# Shaping a nanobody against podocin

The starting design is a 113-residue nanobody that rests its CDR loops and part of its framework against a largely helical surface of podocin from pit vipers (Crotalinae).

Target sequence: MILLHSRLSLQIFTKDPLIIDVDGVIYYRVQDAFLAVTKISDVDAATNLLAKAIMKNTLGAQTLSHLISDREKIAKEIQVLLDNITRDWGVKVEHVEIKNVKTQVNVRGSV

Starting nanobody: EVQLVESGGGVVQPGGSLRLSCVASRIIGRLEIVAWYRQTPGNQRDWLATITNDGDVFYADSVKGRFTVSRDNAKNTVYLQMNSLRPEDTALYYCRDQIKDYWGQGTLVTVSS

The two are predicted to dock like this:
Amino acid sequence: MILLHSRLSLQIFTKDPLIIDVDGVIYYRVQDAFLAVTKISDVDAATNLLAKAIMKNTLGAQTLSHLISDREKIAKEIQVLLDNITRDWGVKVEHVEIKNVKTQVNVRGSV
Amino acid sequence: EVQLVESGGGVVQPGGSLRLSCVASRIIGRLEIVAWYRQTPGNQRDWLATITNDGDVFYADSVKGRFTVSRDNAKNTVYLQMNSLRPEDTALYYCRDQIKDYWGQGTLVTVSS
């Protein structure tokens, strides 16, 4: 099975709150080709949009300090959540990397 | 205690429509990424659709074009609009918050000619 990767760039409001820009990489493969073909017509698009949603949700629950100190643990949490969901359309998520984390100069007030 | 509550199931004729609701109890907080499934006796649950926090929806091909998922975050509710119902849509329908891994107890939909 071919290992695929997808690169993502997101803007996230942290728990602090802060606005950060985050780059990530999702490594995945089609594990059940019958399910991936029969269940959903564009498995890559669905996996990519889901990955963005899960990263936004997971990283938005973190302070910047915690994200930096526990980056690998947080990436593992994202991988587990993604993999549990993408099984519905035959995709196995093997690995998630949180690569670049950049703070923005502009700080938003409370919402 | 019940964490998610589905409602709106019932008996309908082929070609009919139903709207299901998935409401979170006060205990679990805001719904995050929510999926709808259905199950018939003796079969594995069948994934139907997932809606993200931002409102993007992914559908299983078997229901695409007939089912629509939406959310109302102010009411902490997710909906499943089912149109052009067929007898094979007869099943127990349930929702799941895929982040928190909470399930409802299900609502029965029967499509009978």

Every structure and binding outcome here is computed, and none is measured. Numbering is sequential along each chain and follows no antibody scheme.

In the framework, binder D46 forms a salt bridge with target K39, and Y37 hydrogen-bonds to target D88. Binder W47 and D61 lie against the target's loop at I40. From the CDRs, binder I33, T52 and F58 cover the helix spanning target A46 to I54, while binder Q98 and I99 meet target I85 and L81.

Each variant is made from the running best, initially this design, and its mutations carry forward only if it is predicted to bind better.

## CDR3 and CDR2 against the helices

Problem: Following I to R at position 99 in CDR3, how does predicted binding compare with the running best?

Solution: It is far worse. Isoleucine rests on target L81, whereas the arginine variant has no reliable pose. A long, charged side chain probably suits this nonpolar spot poorly.

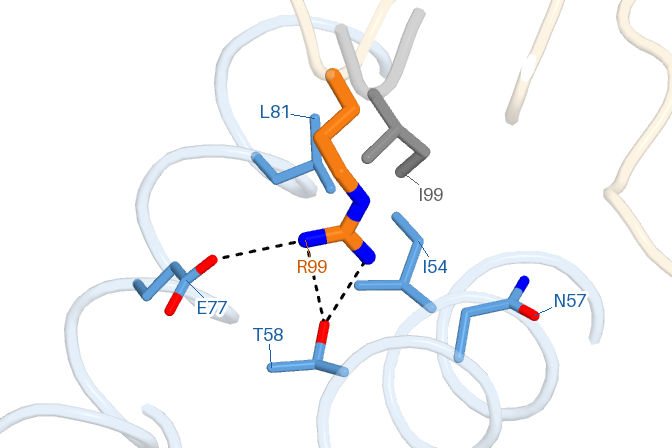
I to R at position 99 near target I54, E77 and L81, with the old side chain gray, the new one orange and target residues blue. These views use one predicted model apiece and draw its polar contacts as dashes; a bond that most other predictions lack is treated as absent in the text.

Problem: Is a variant with T to W at position 52 in CDR2, Q to I at 98 and I to W at 99 predicted to bind more strongly?

Solution: No, it appears far weaker. The original residues contact target A53, I85 and L81 respectively, but the variant cannot be placed with confidence. The tryptophans may crowd the interface, though no single mutation can be blamed.

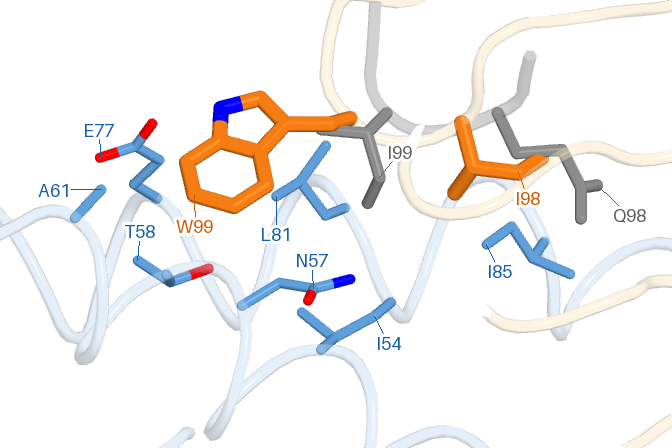
I to W at position 99 and Q to I at 98, near target I54, L81 and I85.

Problem: Do D to E at position 56 and F to Q at 58, both in CDR2, raise, lower or preserve predicted binding?

Solution: They raise it, giving a new running best. The longer glutamate reaches target L49, where aspartate had no stable contact. Glutamine keeps target A46 but gives up L49 and L50. Elsewhere, binder I33 gains target I85, binder A60 meets target K39, and binder Q98 hydrogen-bonds to target D88. The credit belongs to the pair.

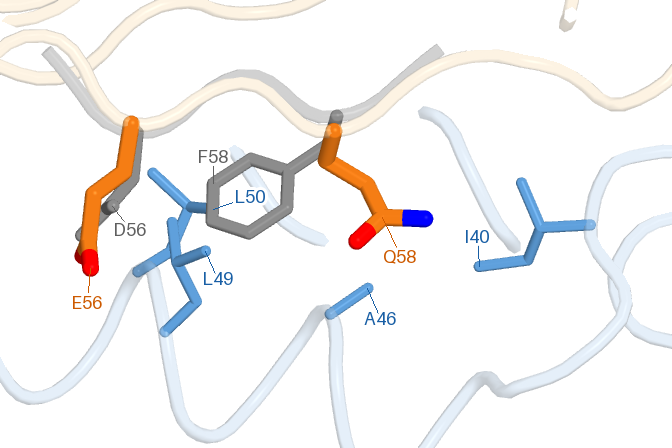
F to Q at position 58 and D to E at 56, near target A46, L49 and L50.

Problem: Would you expect Q to H at position 98 to help the binder engage the target?

Solution: No, it should hinder engagement. Histidine still lies against target I85, and binder I99 gains contact with target L81. However, the hydrogen bond to target D88 disappears, which may explain the decline.

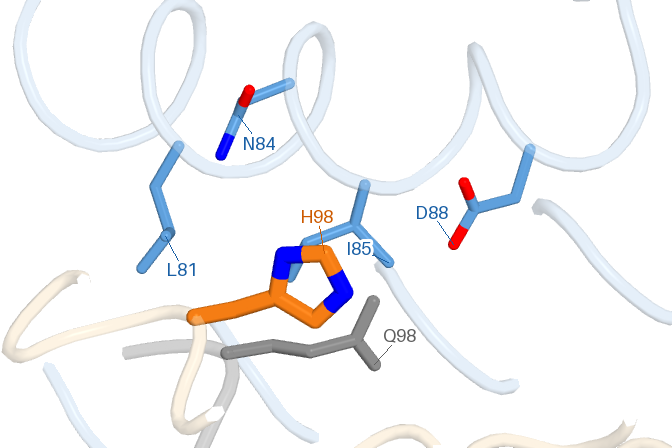
Q to H at position 98, near target N84, I85 and D88.

## Around target A53 and I54

Problem: Following T to Y at position 52, how does modelled binding compare?

Solution: It is far worse. Threonine fits against target L49 and A53, and with tyrosine no dependable pose emerges. The space beside this helix seems too tight for a ring.

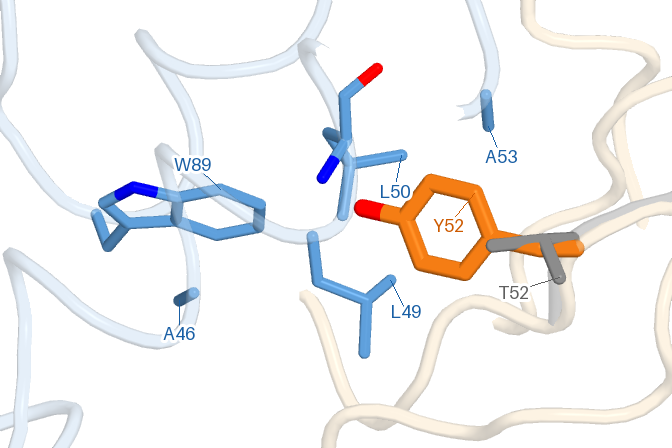
T to Y at position 52, laid onto the earlier design's pose near target L49, L50 and A53.

Problem: Are T to Y at position 50, T to F at 52 and N to Y at 53, all in CDR2, predicted to strengthen binding?

Solution: No, it appears much weaker. Binder T50 only grazes target L50, and binder N53 grazes target A53 and N57. Such light contacts need not mean spare room: with aromatics here and at 52, the pose becomes uncertain, possibly through crowding.

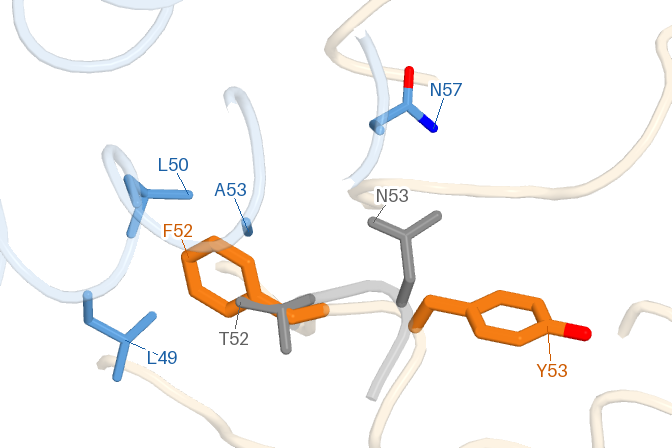
T to F at position 52 and N to Y at 53, laid onto the earlier design's pose near target L49, A53 and N57.

Problem: Do I to K at position 33 in CDR1 and I to F at 99 raise, lower or preserve computed binding?

Solution: They lower it sharply. Binder I33 sits among target L50, A53, I54 and I85, while binder I99 only brushes target I54, N57 and L81. The variant has no trustworthy pose. Burying lysine's charge is a plausible cost, but phenylalanine's bulk may contribute.

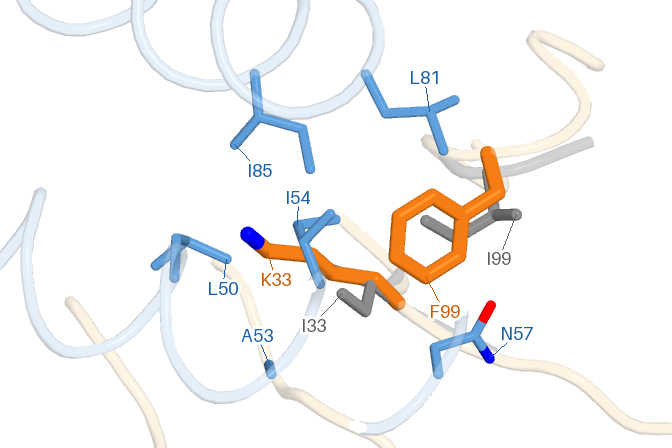
I to K at position 33 and I to F at 99, laid onto the earlier design's pose near target L50, I54, L81 and I85.

Problem: Would you expect T to I at position 52 with I to V at 99 to help?

Solution: No, they should hinder engagement greatly. Both changes are modest, yet the binder no longer settles convincingly. Threonine's size or hydroxyl may matter beside target L49 and A53, although the valine's effect cannot be separated.

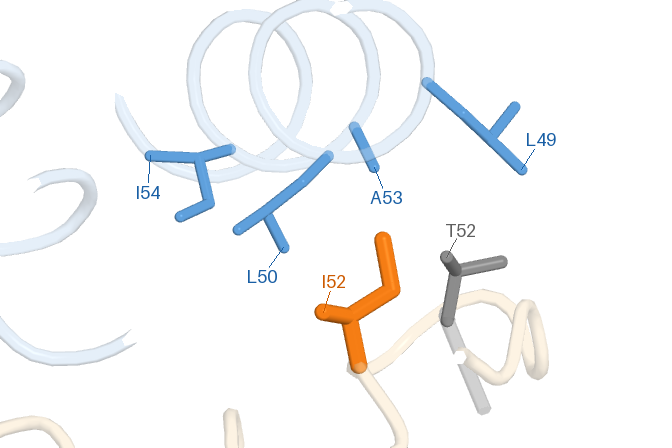
T to I at position 52, near target L49, L50 and A53.

## CDR3 beside target N84 and D88

Problem: Following R to Y at position 96 in CDR3, how does predicted binding compare?

Solution: It is far worse. Arginine skims target N84, and tyrosine finds no lasting partner. Binder I33 loses target L50 and I85, and binder Q98 loses its bond to target D88. New contacts with target K39, S41 and N57 apparently do not compensate.

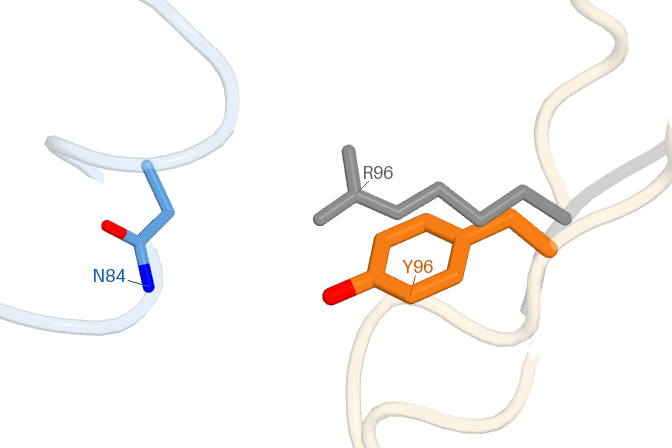
R to Y at position 96, beside target N84.

Problem: Is the variant with R to N at position 96 predicted to bind more strongly?

Solution: No, it appears weaker. Asparagine also makes no steady contact, and again binder I33 leaves target I85 and binder Q98 releases target D88. Since both a large and a small replacement do this, arginine may help position its neighbors.

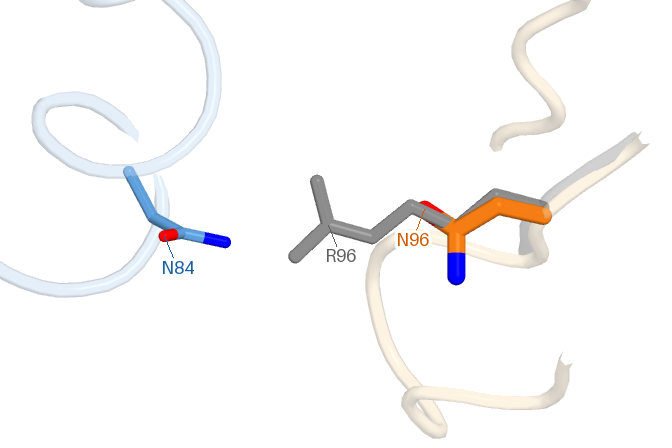
R to N at position 96, beside target N84.

Problem: Does Q to D at position 98 raise, lower or preserve modelled binding?

Solution: It lowers it. Aspartate stays against target I85 but loses the hydrogen bond to target D88, and binder I33 slips off target I85. As with histidine, the missing bond is a likely cost, perhaps compounded here by like charges.

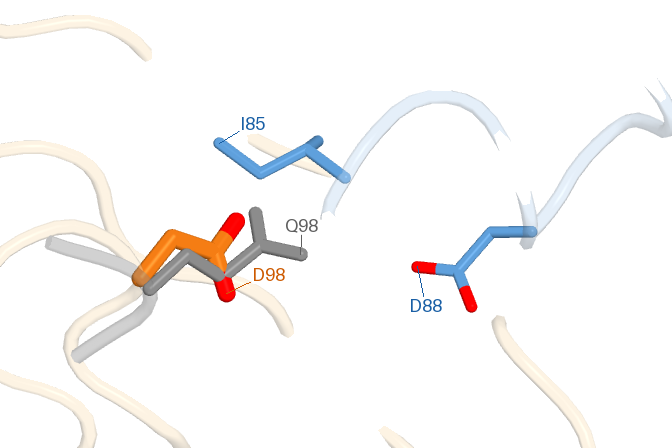
Q to D at position 98, near target I85 and D88.

Problem: Would you expect Q to F at position 58, Q to H at 98 and I to T at 99 to help?

Solution: Yes, they should help, and this becomes the running best. The restored phenylalanine extends from target A46 to L49, L50 and W89, a nonpolar patch suited to a ring. Histidine keeps target I85 and trades the D88 bond for a backbone hydrogen bond with target N84. Threonine settles on target L81.

Binder N53 and R96 also engage target N57 and N84 respectively, while binder E32, I33 and D54 lose their links to target N57, L50 and K56. Histidine alone was unfavorable, so the gain seems to depend on its company.

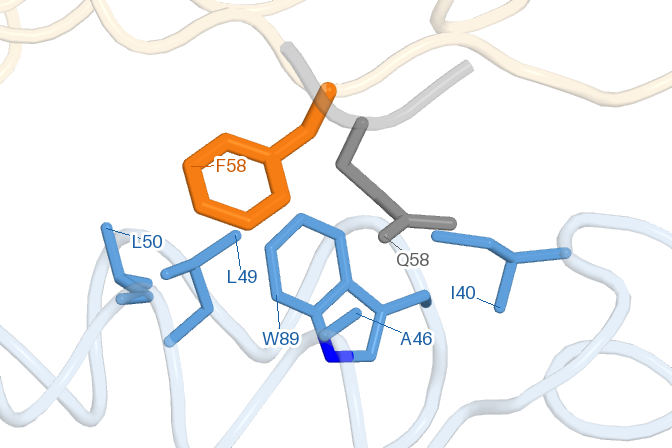
Q to F at position 58, near target A46, L49, L50 and W89.

## CDR1 and CDR2 from target A46 to I85

Problem: Following D to P at position 54 in CDR2, how does computed binding compare?

Solution: It is worse. Neither residue holds a target contact, but binder N53 pulls away from target N57, and the bond from binder H98 to target N84 no longer uses the backbone. Proline's rigidity may reshape the loop.

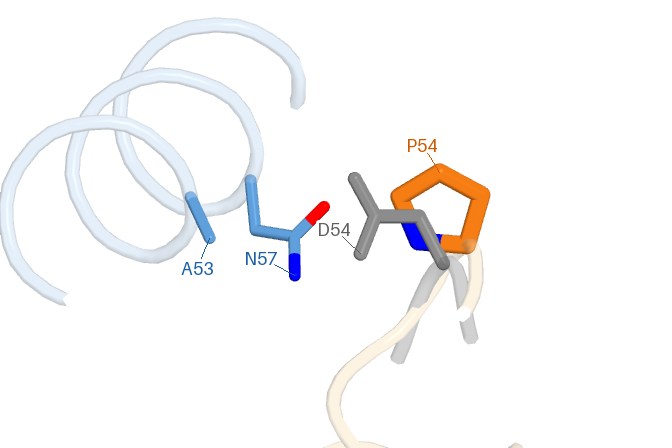
D to P at position 54, near target A53 and N57.

Problem: Is the variant with I to V at position 33 predicted to bind more strongly?

Solution: Yes, it appears stronger and becomes the running best. Valine keeps target I85 while giving up I54 and L81. Binder N53 gains a hydrogen bond to target N57, and binder R96 loses its bond to target N84. The smaller side chain may let the loops seat more comfortably.

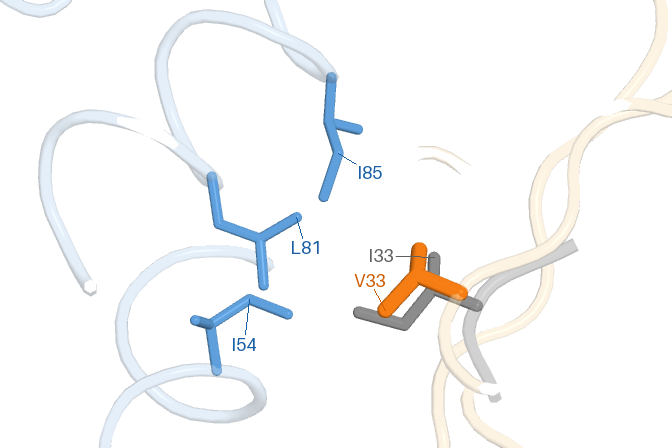
I to V at position 33, near target I54, L81 and I85.

Problem: Does F to Y at position 58 raise, lower or preserve predicted binding?

Solution: It lowers it greatly. Tyrosine keeps target A46, L49, L50 and W89 and adds a hydrogen bond to the backbone of L50. The contacts do not explain the drop, though burying a hydroxyl could be costly.

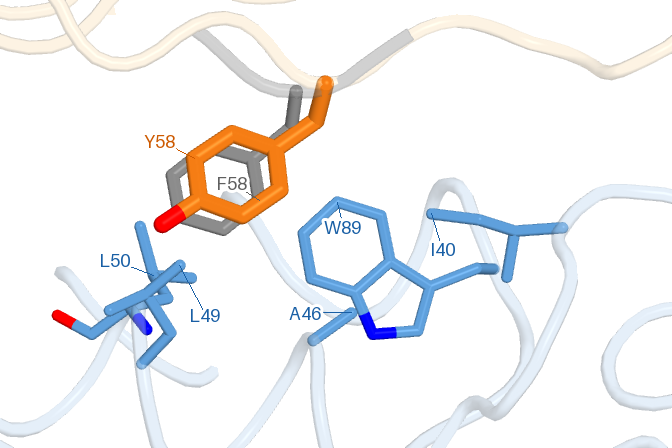
F to Y at position 58, near target A46, L49, L50 and W89.

Problem: Would you expect N to H at position 53 to help?

Solution: No, predicted engagement seems about the same, so asparagine stays. Both polar side chains lie against target N57 and hydrogen-bond to it.

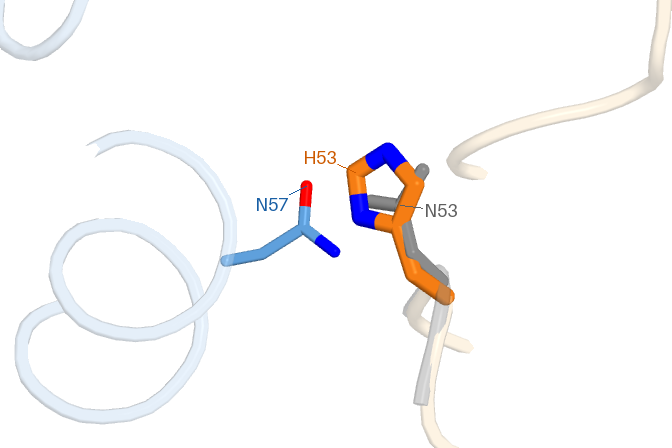
N to H at position 53, beside target N57.

Problem: Following T to N at position 52 and T to I at 99, how does modelled binding compare?

Solution: It is far worse. Threonine 52 lightly touches target L50 and A53, and asparagine retains only A53. Isoleucine keeps target L81. Farther away, binder A60 loses target K39 and binder D61 loses a hydrogen bond to target S41, suggesting that the pair unsettles the framework's seating.

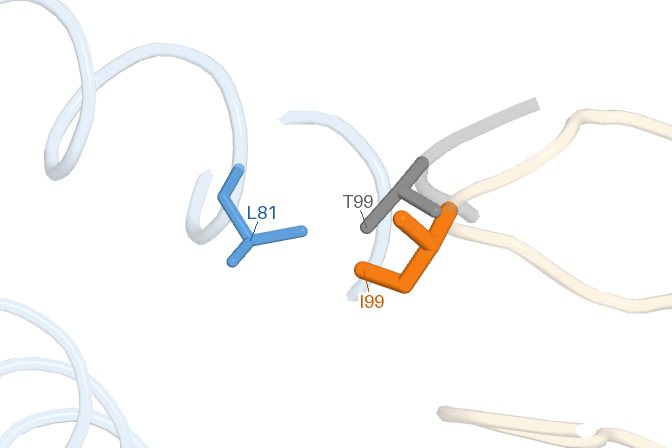
T to I at position 99, beside target L81.

## What this podocin surface asks of a binder

The overall best carries I to V at position 33, D to E at 56, Q to H at 98 and I to T at 99. It has a confidently modelled interface and is predicted to bind far better than the start.

Final nanobody: EVQLVESGGGVVQPGGSLRLSCVASRIIGRLEVVAWYRQTPGNQRDWLATITNDGEVFYADSVKGRFTVSRDNAKNTVYLQMNSLRPEDTALYYCRDHTKDYWGQGTLVTVSS

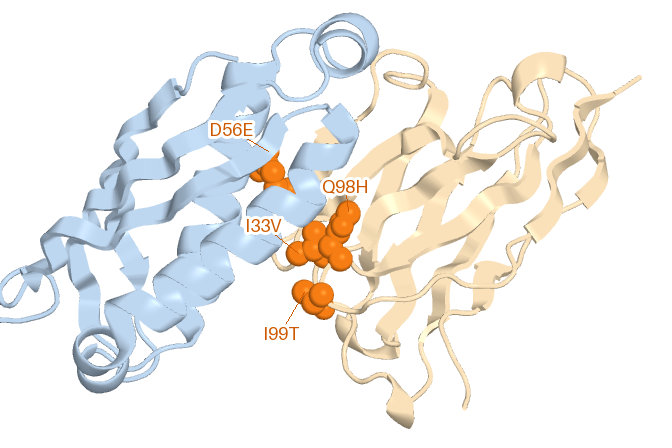
The final complex, with the target pale blue, the binder pale orange and side chains that differ from the start as orange spheres.

The favored design keeps its original framework, with binder D46, W47, A60 and D61 around target K39, and binder Y37 bonded to target D88. Its nonpolar contacts come from phenylalanine at 58 on target A46, L49, L50 and W89, and compact valine at 33 on target I85. Binder E56 reaches target L49, and binder T99 rests on target L81.

For polar contacts, the predictions favor asparagine or histidine at 53 facing target N57. At 98 they favor a side chain that can bond to target D88, as histidine does in the final complex.

They also favor keeping binder T52 and R96, since every variant replacing either fares worse. They disfavor arginine at 99, aspartate at 98, proline at 54, tyrosine at 58, and added aromatic bulk around position 52.